Designing a minibinder against a DUF1311 domain-containing protein

The target is a DUF1311 domain-containing protein from Parasedimentitalea marina.

Target sequence: MQADSIDDRRQCIGMSANACMEASPEGFTTIGMMQCIDSEREYWDGQLNQTYKLLKDAYKPQDAELDKMESSAPRMGPALRDMQRSWIAYRDATCDFEQSQWGGGSGGGPAVLSCLLRLTAFQSIFLLQTWSGE

Starting binder sequence: QADYTEFELMLFKAMAPYFAKELKEAKERFAKKGTKKTEAEVEHNQRQLDQSLRMVAIVLKQLANQ

Every structure and binding outcome described here was predicted by computation, and none was measured.

The first design mutated binder Ala2 and Gln48, both to Arg. Predicted affinity fell far below that of the starting binder, which remained the baseline. Gln48 had hydrogen bonded from the second helix to the backbone of target Trp102 and Gly107, whereas Arg48 bonded to target Gly104 instead. In the N-terminal loop, position 2 lost its backbone hydrogen bond to target Arg118. Either loss could have mattered.

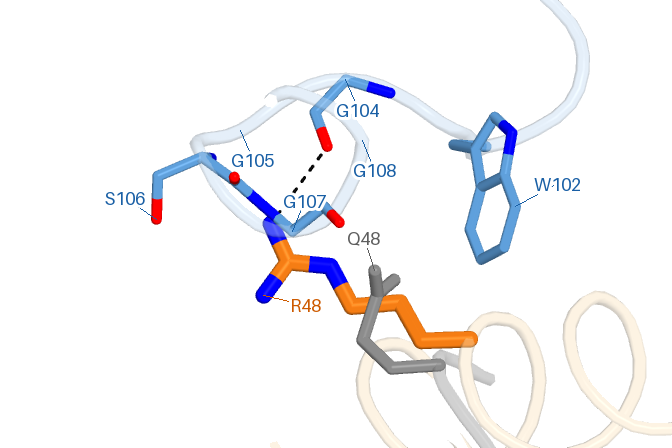
Gln48 to Arg near target Trp102, Gly104 and Gly107, with the old side chain gray, the new one orange and target residues blue. Throughout, dashed lines are the polar contacts of just the one model drawn; the text goes by what most predictions agree on, which may be fewer bonds.

The next design combined Phe7 to Ser with Glu8 to Leu in the first helix. Its modelled interface was much poorer than the baseline's, and it could not be placed reliably on the target. Phe7 had lain against target Gly14, Ala17, Asn18, Met21, Ile37 and Leu117, while Glu8 had made a hydrogen bond to target Ser114 and a salt bridge to Arg118. Serine is probably too small for that largely nonpolar patch, and leucine can make neither polar interaction.

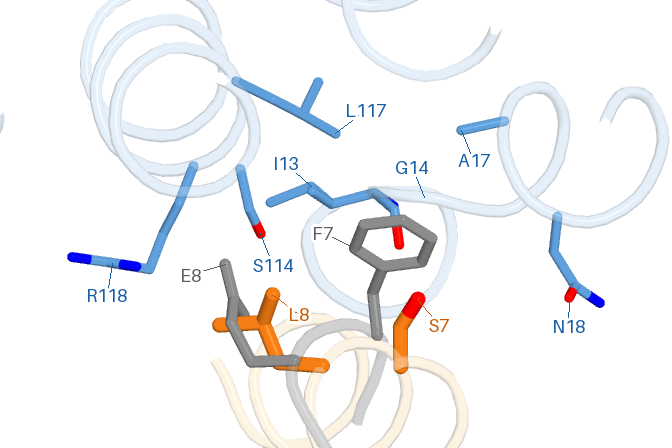
Phe7 to Ser and Glu8 to Leu, laid onto the baseline pose near target Ala17, Ser114 and Arg118.

Tyr4 to Phe with Tyr18 to Glu reduced predicted binding. Phe4 still rested on target Arg118 and also reached Glu98. In the first helix, Tyr18 had covered target Thr29 and Thr30, but Glu18 found no lasting partner. Losing that ring seems the likelier cause, although the two mutations were not separated.

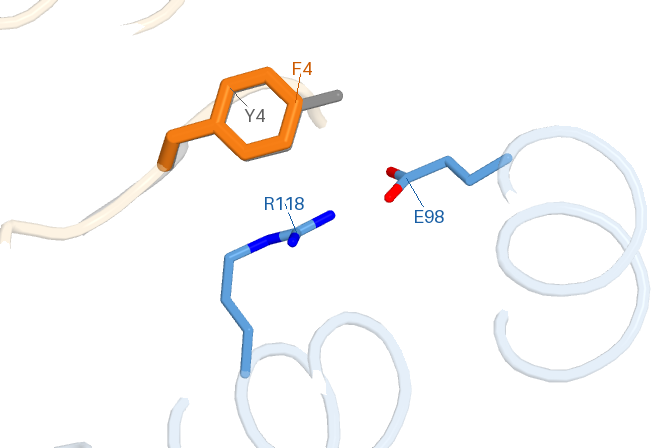
Tyr4 to Phe beside target Glu98 and Arg118.

Met10 to Phe with Gln51 to Met made predicted binding stronger. In the first helix, Phe10 kept the methionine's contacts with target Asn18 and Met21 and extended to Glu22 and Phe28. In the second, Met51 lay against target Gln101 and Trp102, as glutamine had. A broader ring and a less polar neighbour for the tryptophan could each have helped. This design became the baseline.

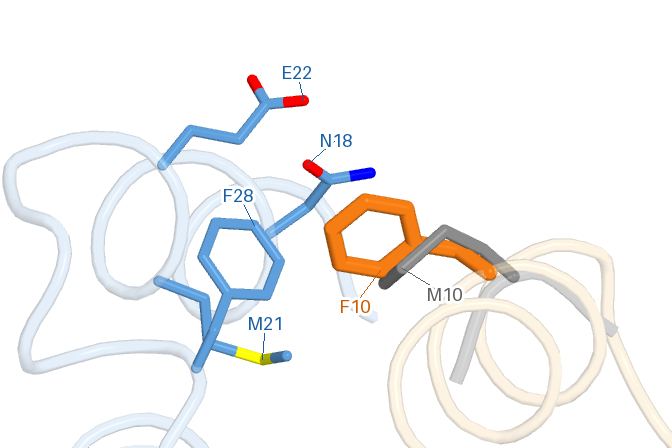
Met10 to Phe among target Asn18, Met21, Glu22 and Phe28.

The binder bearing Tyr4 to Glu and Phe19 to Arg was predicted to engage the target far less tightly than the baseline, and no trustworthy binding position emerged. Tyr4 had leaned on target Arg118, and Phe19, in the first helix, on target Thr30 and Gly107. Charged side chains were presumably poor substitutes for flat rings at one or both sites.

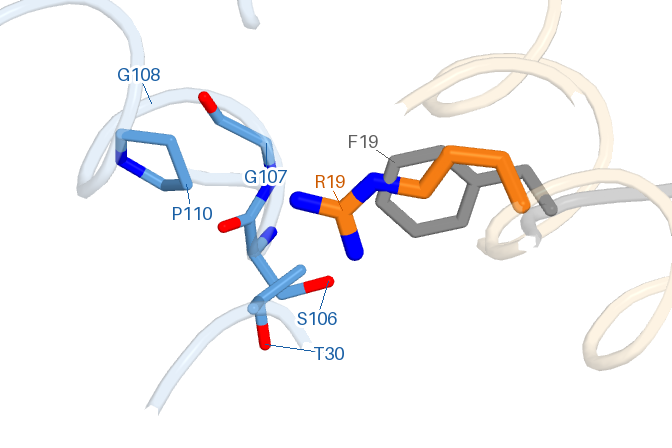
Phe19 to Arg, laid onto the baseline pose near target Thr30 and Gly107.

Next came Phe7 to Tyr with Glu8 to Asp, and computed affinity dropped sharply. Asp8 retained the bonds to target Ser114 and Arg118, but Tyr7 kept only Gly14 and Asn18 of the phenylalanine's target neighbours. Binder Thr5 also slipped off target Arg118 and Phe122. The patch may have no room for a hydroxyl, or the shorter acid may have pulled the helix out of place.

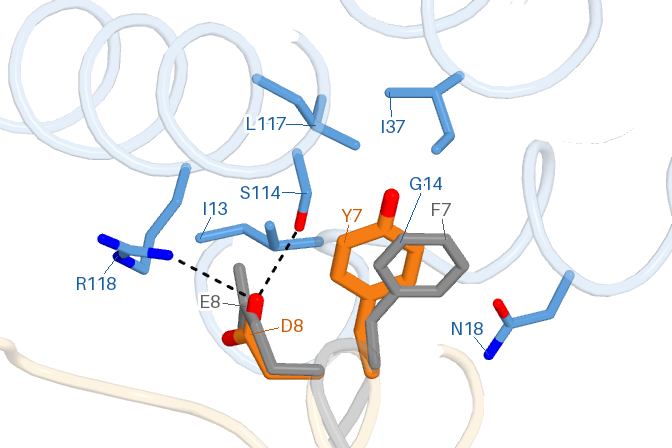
Phe7 to Tyr and Glu8 to Asp near target Gly14, Asn18, Ser114 and Arg118.

With Met15 to Leu and Gln48 to Phe, the modelled interface was much worse than the baseline's. Met15 had reached from the first helix to target Met33, Trp102 and Gly107, while branched Leu15 touched Met33 and Pro110. Phe48 lay against target Trp102 and Gly107, but its ring could not reproduce the glutamine's hydrogen bonds to the target backbone. Nonpolar contact apparently did not make up for what was lost.

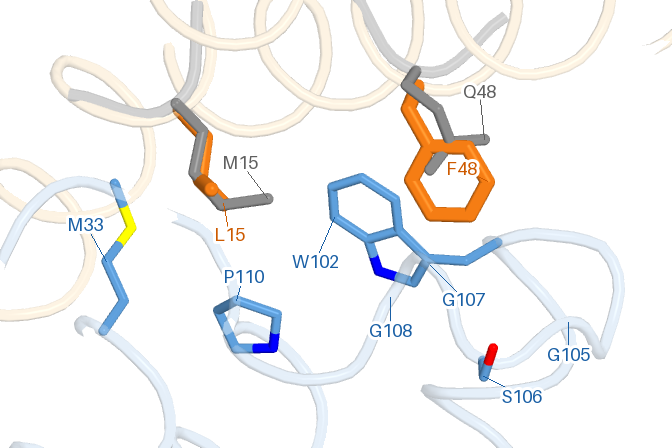
Met15 to Leu and Gln48 to Phe near target Met33, Trp102, Gly107 and Pro110.

Asp3 to Trp with Ser52 to Met greatly reduced predicted binding. In the N-terminal loop, Trp3 exchanged the aspartate's contact with target Phe122 for Tyr90, Thr94, Arg118 and Leu119, and hydrogen bonded to target Glu98. Position 52, in the second helix, only grazed target Trp102 before and after. Meanwhile binder Leu11 left target Met33, and binder Tyr18 left target Thr29 and Thr30. The local gains may have come at the cost of seating the first helix properly.

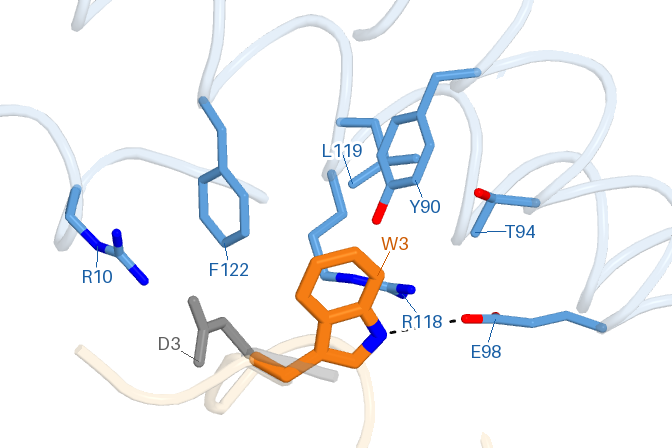
Asp3 to Trp among target Tyr90, Glu98, Arg118 and Phe122.

Phe7 to Leu with Gln48 to Val made expected binding far weaker and left the binder's placement uncertain. Leucine is nonpolar but lacks the broad ring that had spanned target Ala17, Met21 and Leu117. Valine has no amide to offer the backbone around target Trp102. Both are plausible causes, and neither was isolated.

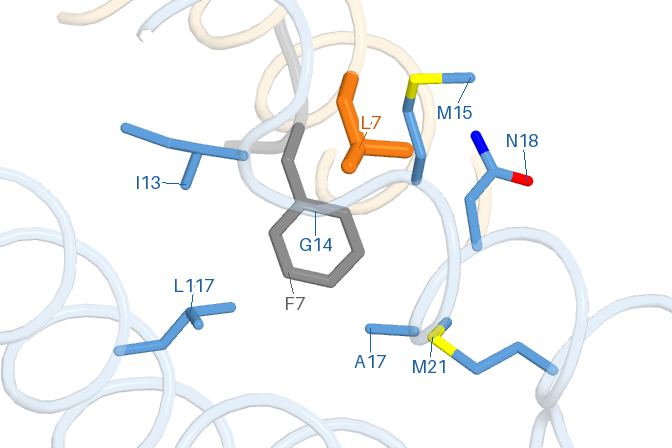
Phe7 to Leu, laid onto the baseline pose near target Ala17, Met21 and Leu117.

The binder carrying Ala2 to Val and Tyr4 to Leu was predicted to hold the target less tightly than the baseline. Val2, like the alanine, only brushed the target. Leu4 made slight contact with target Arg118, where tyrosine had rested against it. Aromatic rings often lie well along arginine side chains, which may explain the decline.

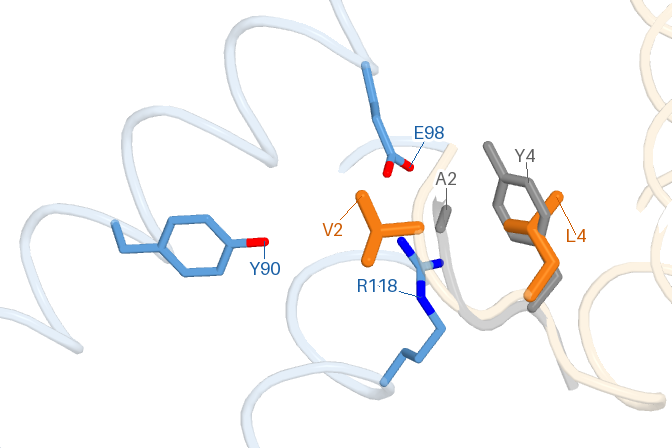
Ala2 to Val and Tyr4 to Leu near target Glu98 and Arg118.

The following design paired Gln1 to Ser with His44 to Glu, and predicted affinity improved. Gln1 had no stable contact, and Ser1 merely grazed target Tyr90. In the second helix, His44 had touched target Gly105 and hydrogen bonded to Ser106, whereas Glu44 hardly reached Gly105. Binder Met55 did settle against target Trp102, but the contacts do not clearly explain the gain. Both mutations were carried into the new baseline.

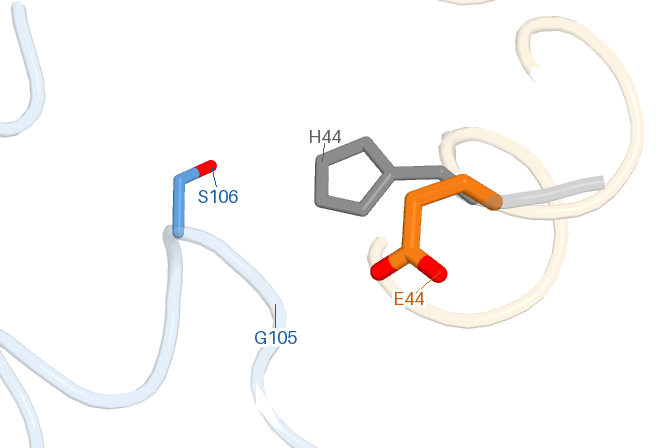
His44 to Glu beside target Gly105 and Ser106.

For Phe10 to Asn with Tyr18 to Ser, the modelled interface was poorer than the baseline's. Asn10 gave up target Met21, Glu22 and Phe28 and only skimmed Asn18. Ser18 lost target Thr29 and Thr30, as Glu18 had. These small polar side chains probably left bare the surface that the rings had covered.

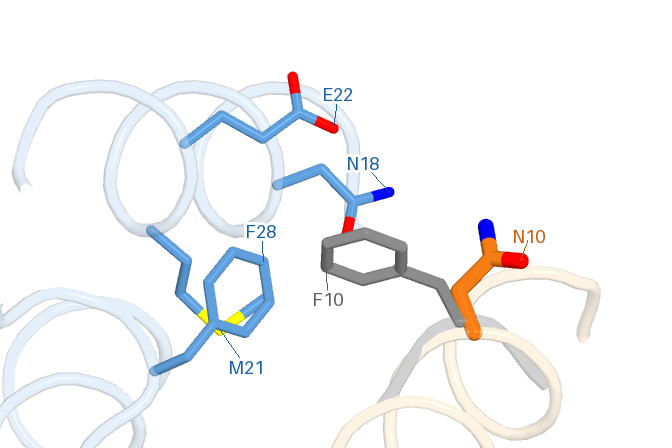
Phe10 to Asn near target Asn18, Met21, Glu22 and Phe28.

Asp3 to Ala with Phe19 to Thr cut predicted binding substantially. Ala3 barely reached target Phe122. Thr19 lost the phenylalanine's contacts with target Thr30 and Gly107, and neighbouring binder Tyr18 also came away from Thr30. The shorter side chains may have loosened both ends of this stretch of the binder.

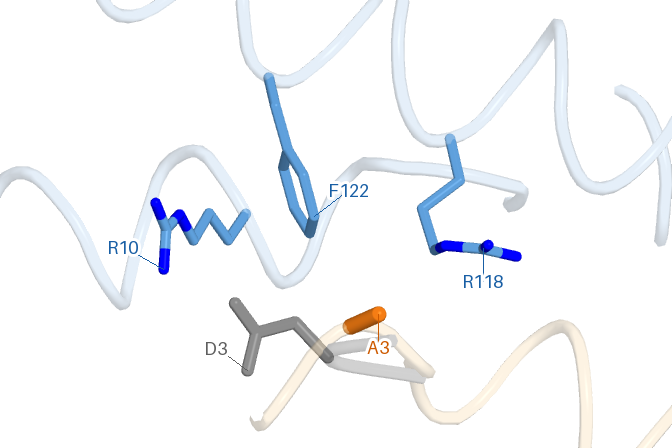
Asp3 to Ala near target Arg118 and Phe122.

Met15 to His with Glu44 to Gln made computed binding much weaker. His15 kept target Met33, Trp102 and Pro110 but lost Gly107, and Gln44 lost the glutamate's faint contact with target Gly105. The binder shifted, drawing its Leu11 off target Met33 and its Tyr18 off target Thr29 and Thr30. A rigid, polar ring probably fitted this nonpolar site less well than flexible methionine.

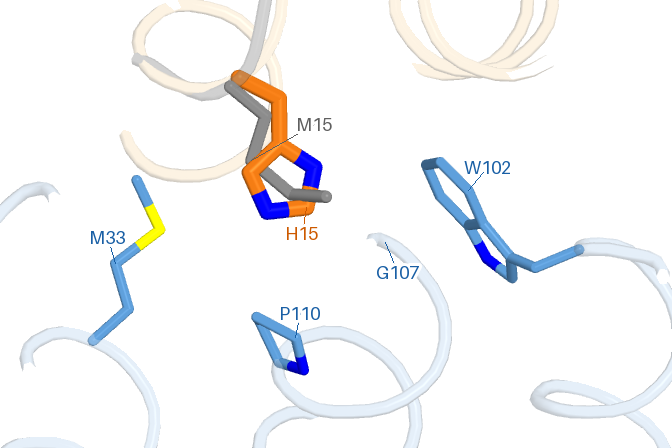
Met15 to His among target Met33, Trp102, Gly107 and Pro110.

The binder with Asp3 to Lys and Leu11 to Phe was expected to bind less tightly than the baseline. Lys3 only brushed target Phe122 and Arg118, and its positive charge may have been unwelcome near the arginine. In the first helix, Phe11 kept target Met33, Ile37 and Pro110 and added Ala111 and Ser114. However, binder Met15 lost target Pro110 and binder Met55 lost target Trp102, so the larger ring may have displaced useful contacts.

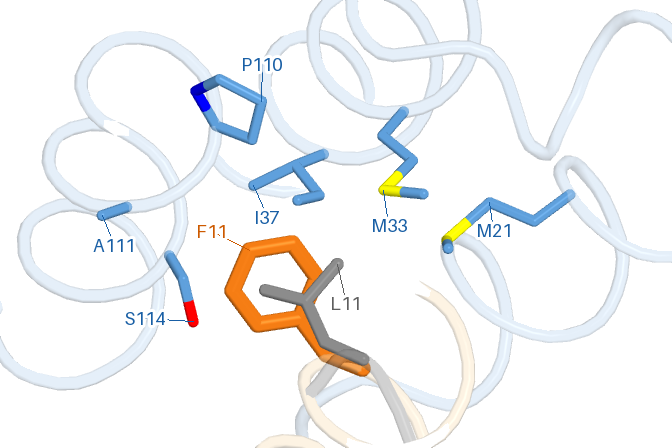
Leu11 to Phe among target Met33, Ile37, Pro110, Ala111 and Ser114.

With Glu8 to Ile and Ser52 to Asp, predicted affinity worsened greatly. The binder adopted a different orientation, with Ile8 against target Cys12 and Asp52 hydrogen bonded to target Tyr43. Removing the acid that paired with target Ser114 and Arg118 may have released the original arrangement, though a new charge near target Trp102 could also have contributed.

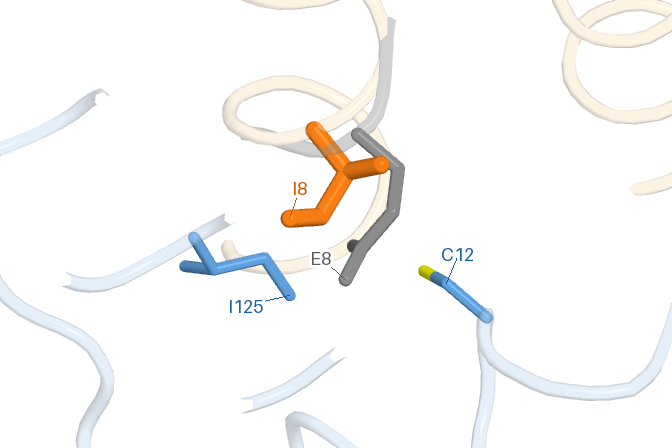
Glu8 to Ile near target Cys12 and Ile125, with the old binder laid onto the new pose.

The best design overall carried Gln1 to Ser, Met10 to Phe, His44 to Glu and Gln51 to Met. It was predicted to bind better than the starting binder, and its interface was modelled with confidence.

Final binder sequence: SADYTEFELFLFKAMAPYFAKELKEAKERFAKKGTKKTEAEVEENQRQLDMSLRMVAIVLKQLANQ

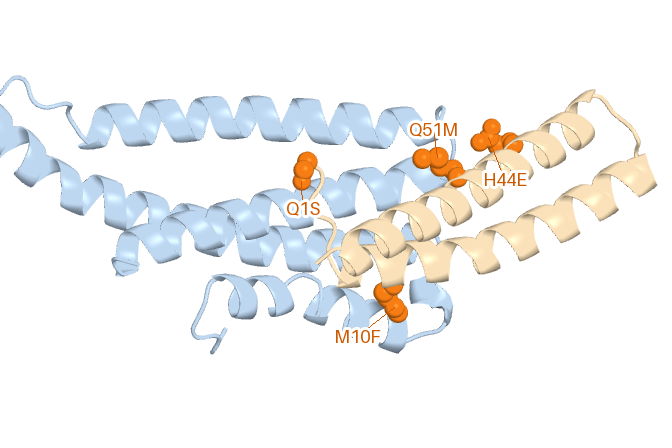
The final complex, with the target pale blue, the binder pale orange and the mutated side chains shown as orange spheres.

Because mutations came in pairs, preferences at single positions remain inferences. The predictions favor a largely nonpolar face on the binder's first helix: Phe7 against target Ala17, Met21 and Leu117, Phe10 reaching target Phe28, Leu11 and Met15 around target Met33 and Pro110, and aromatic rings at 18 and 19 over target Thr29, Thr30 and Gly107. They also favor two polar anchors, binder Glu8 for target Ser114 and Arg118, and binder Gln48 for the backbone of target Trp102 and Gly107. Binder Met51 and Met55 give that tryptophan nonpolar neighbours, while binder Asp3 and Tyr4 hold the loop against target Phe122 and Arg118. The hydrogen bond from binder His44 appeared dispensable.

The predictions argue against replacing the rings with small or charged residues, giving up either polar anchor, or adding bulk at binder positions 3 and 11, where extra local contacts came with losses elsewhere. Even conservative changes at positions 7, 8 and 15 appeared only in designs predicted to bind far more weakly.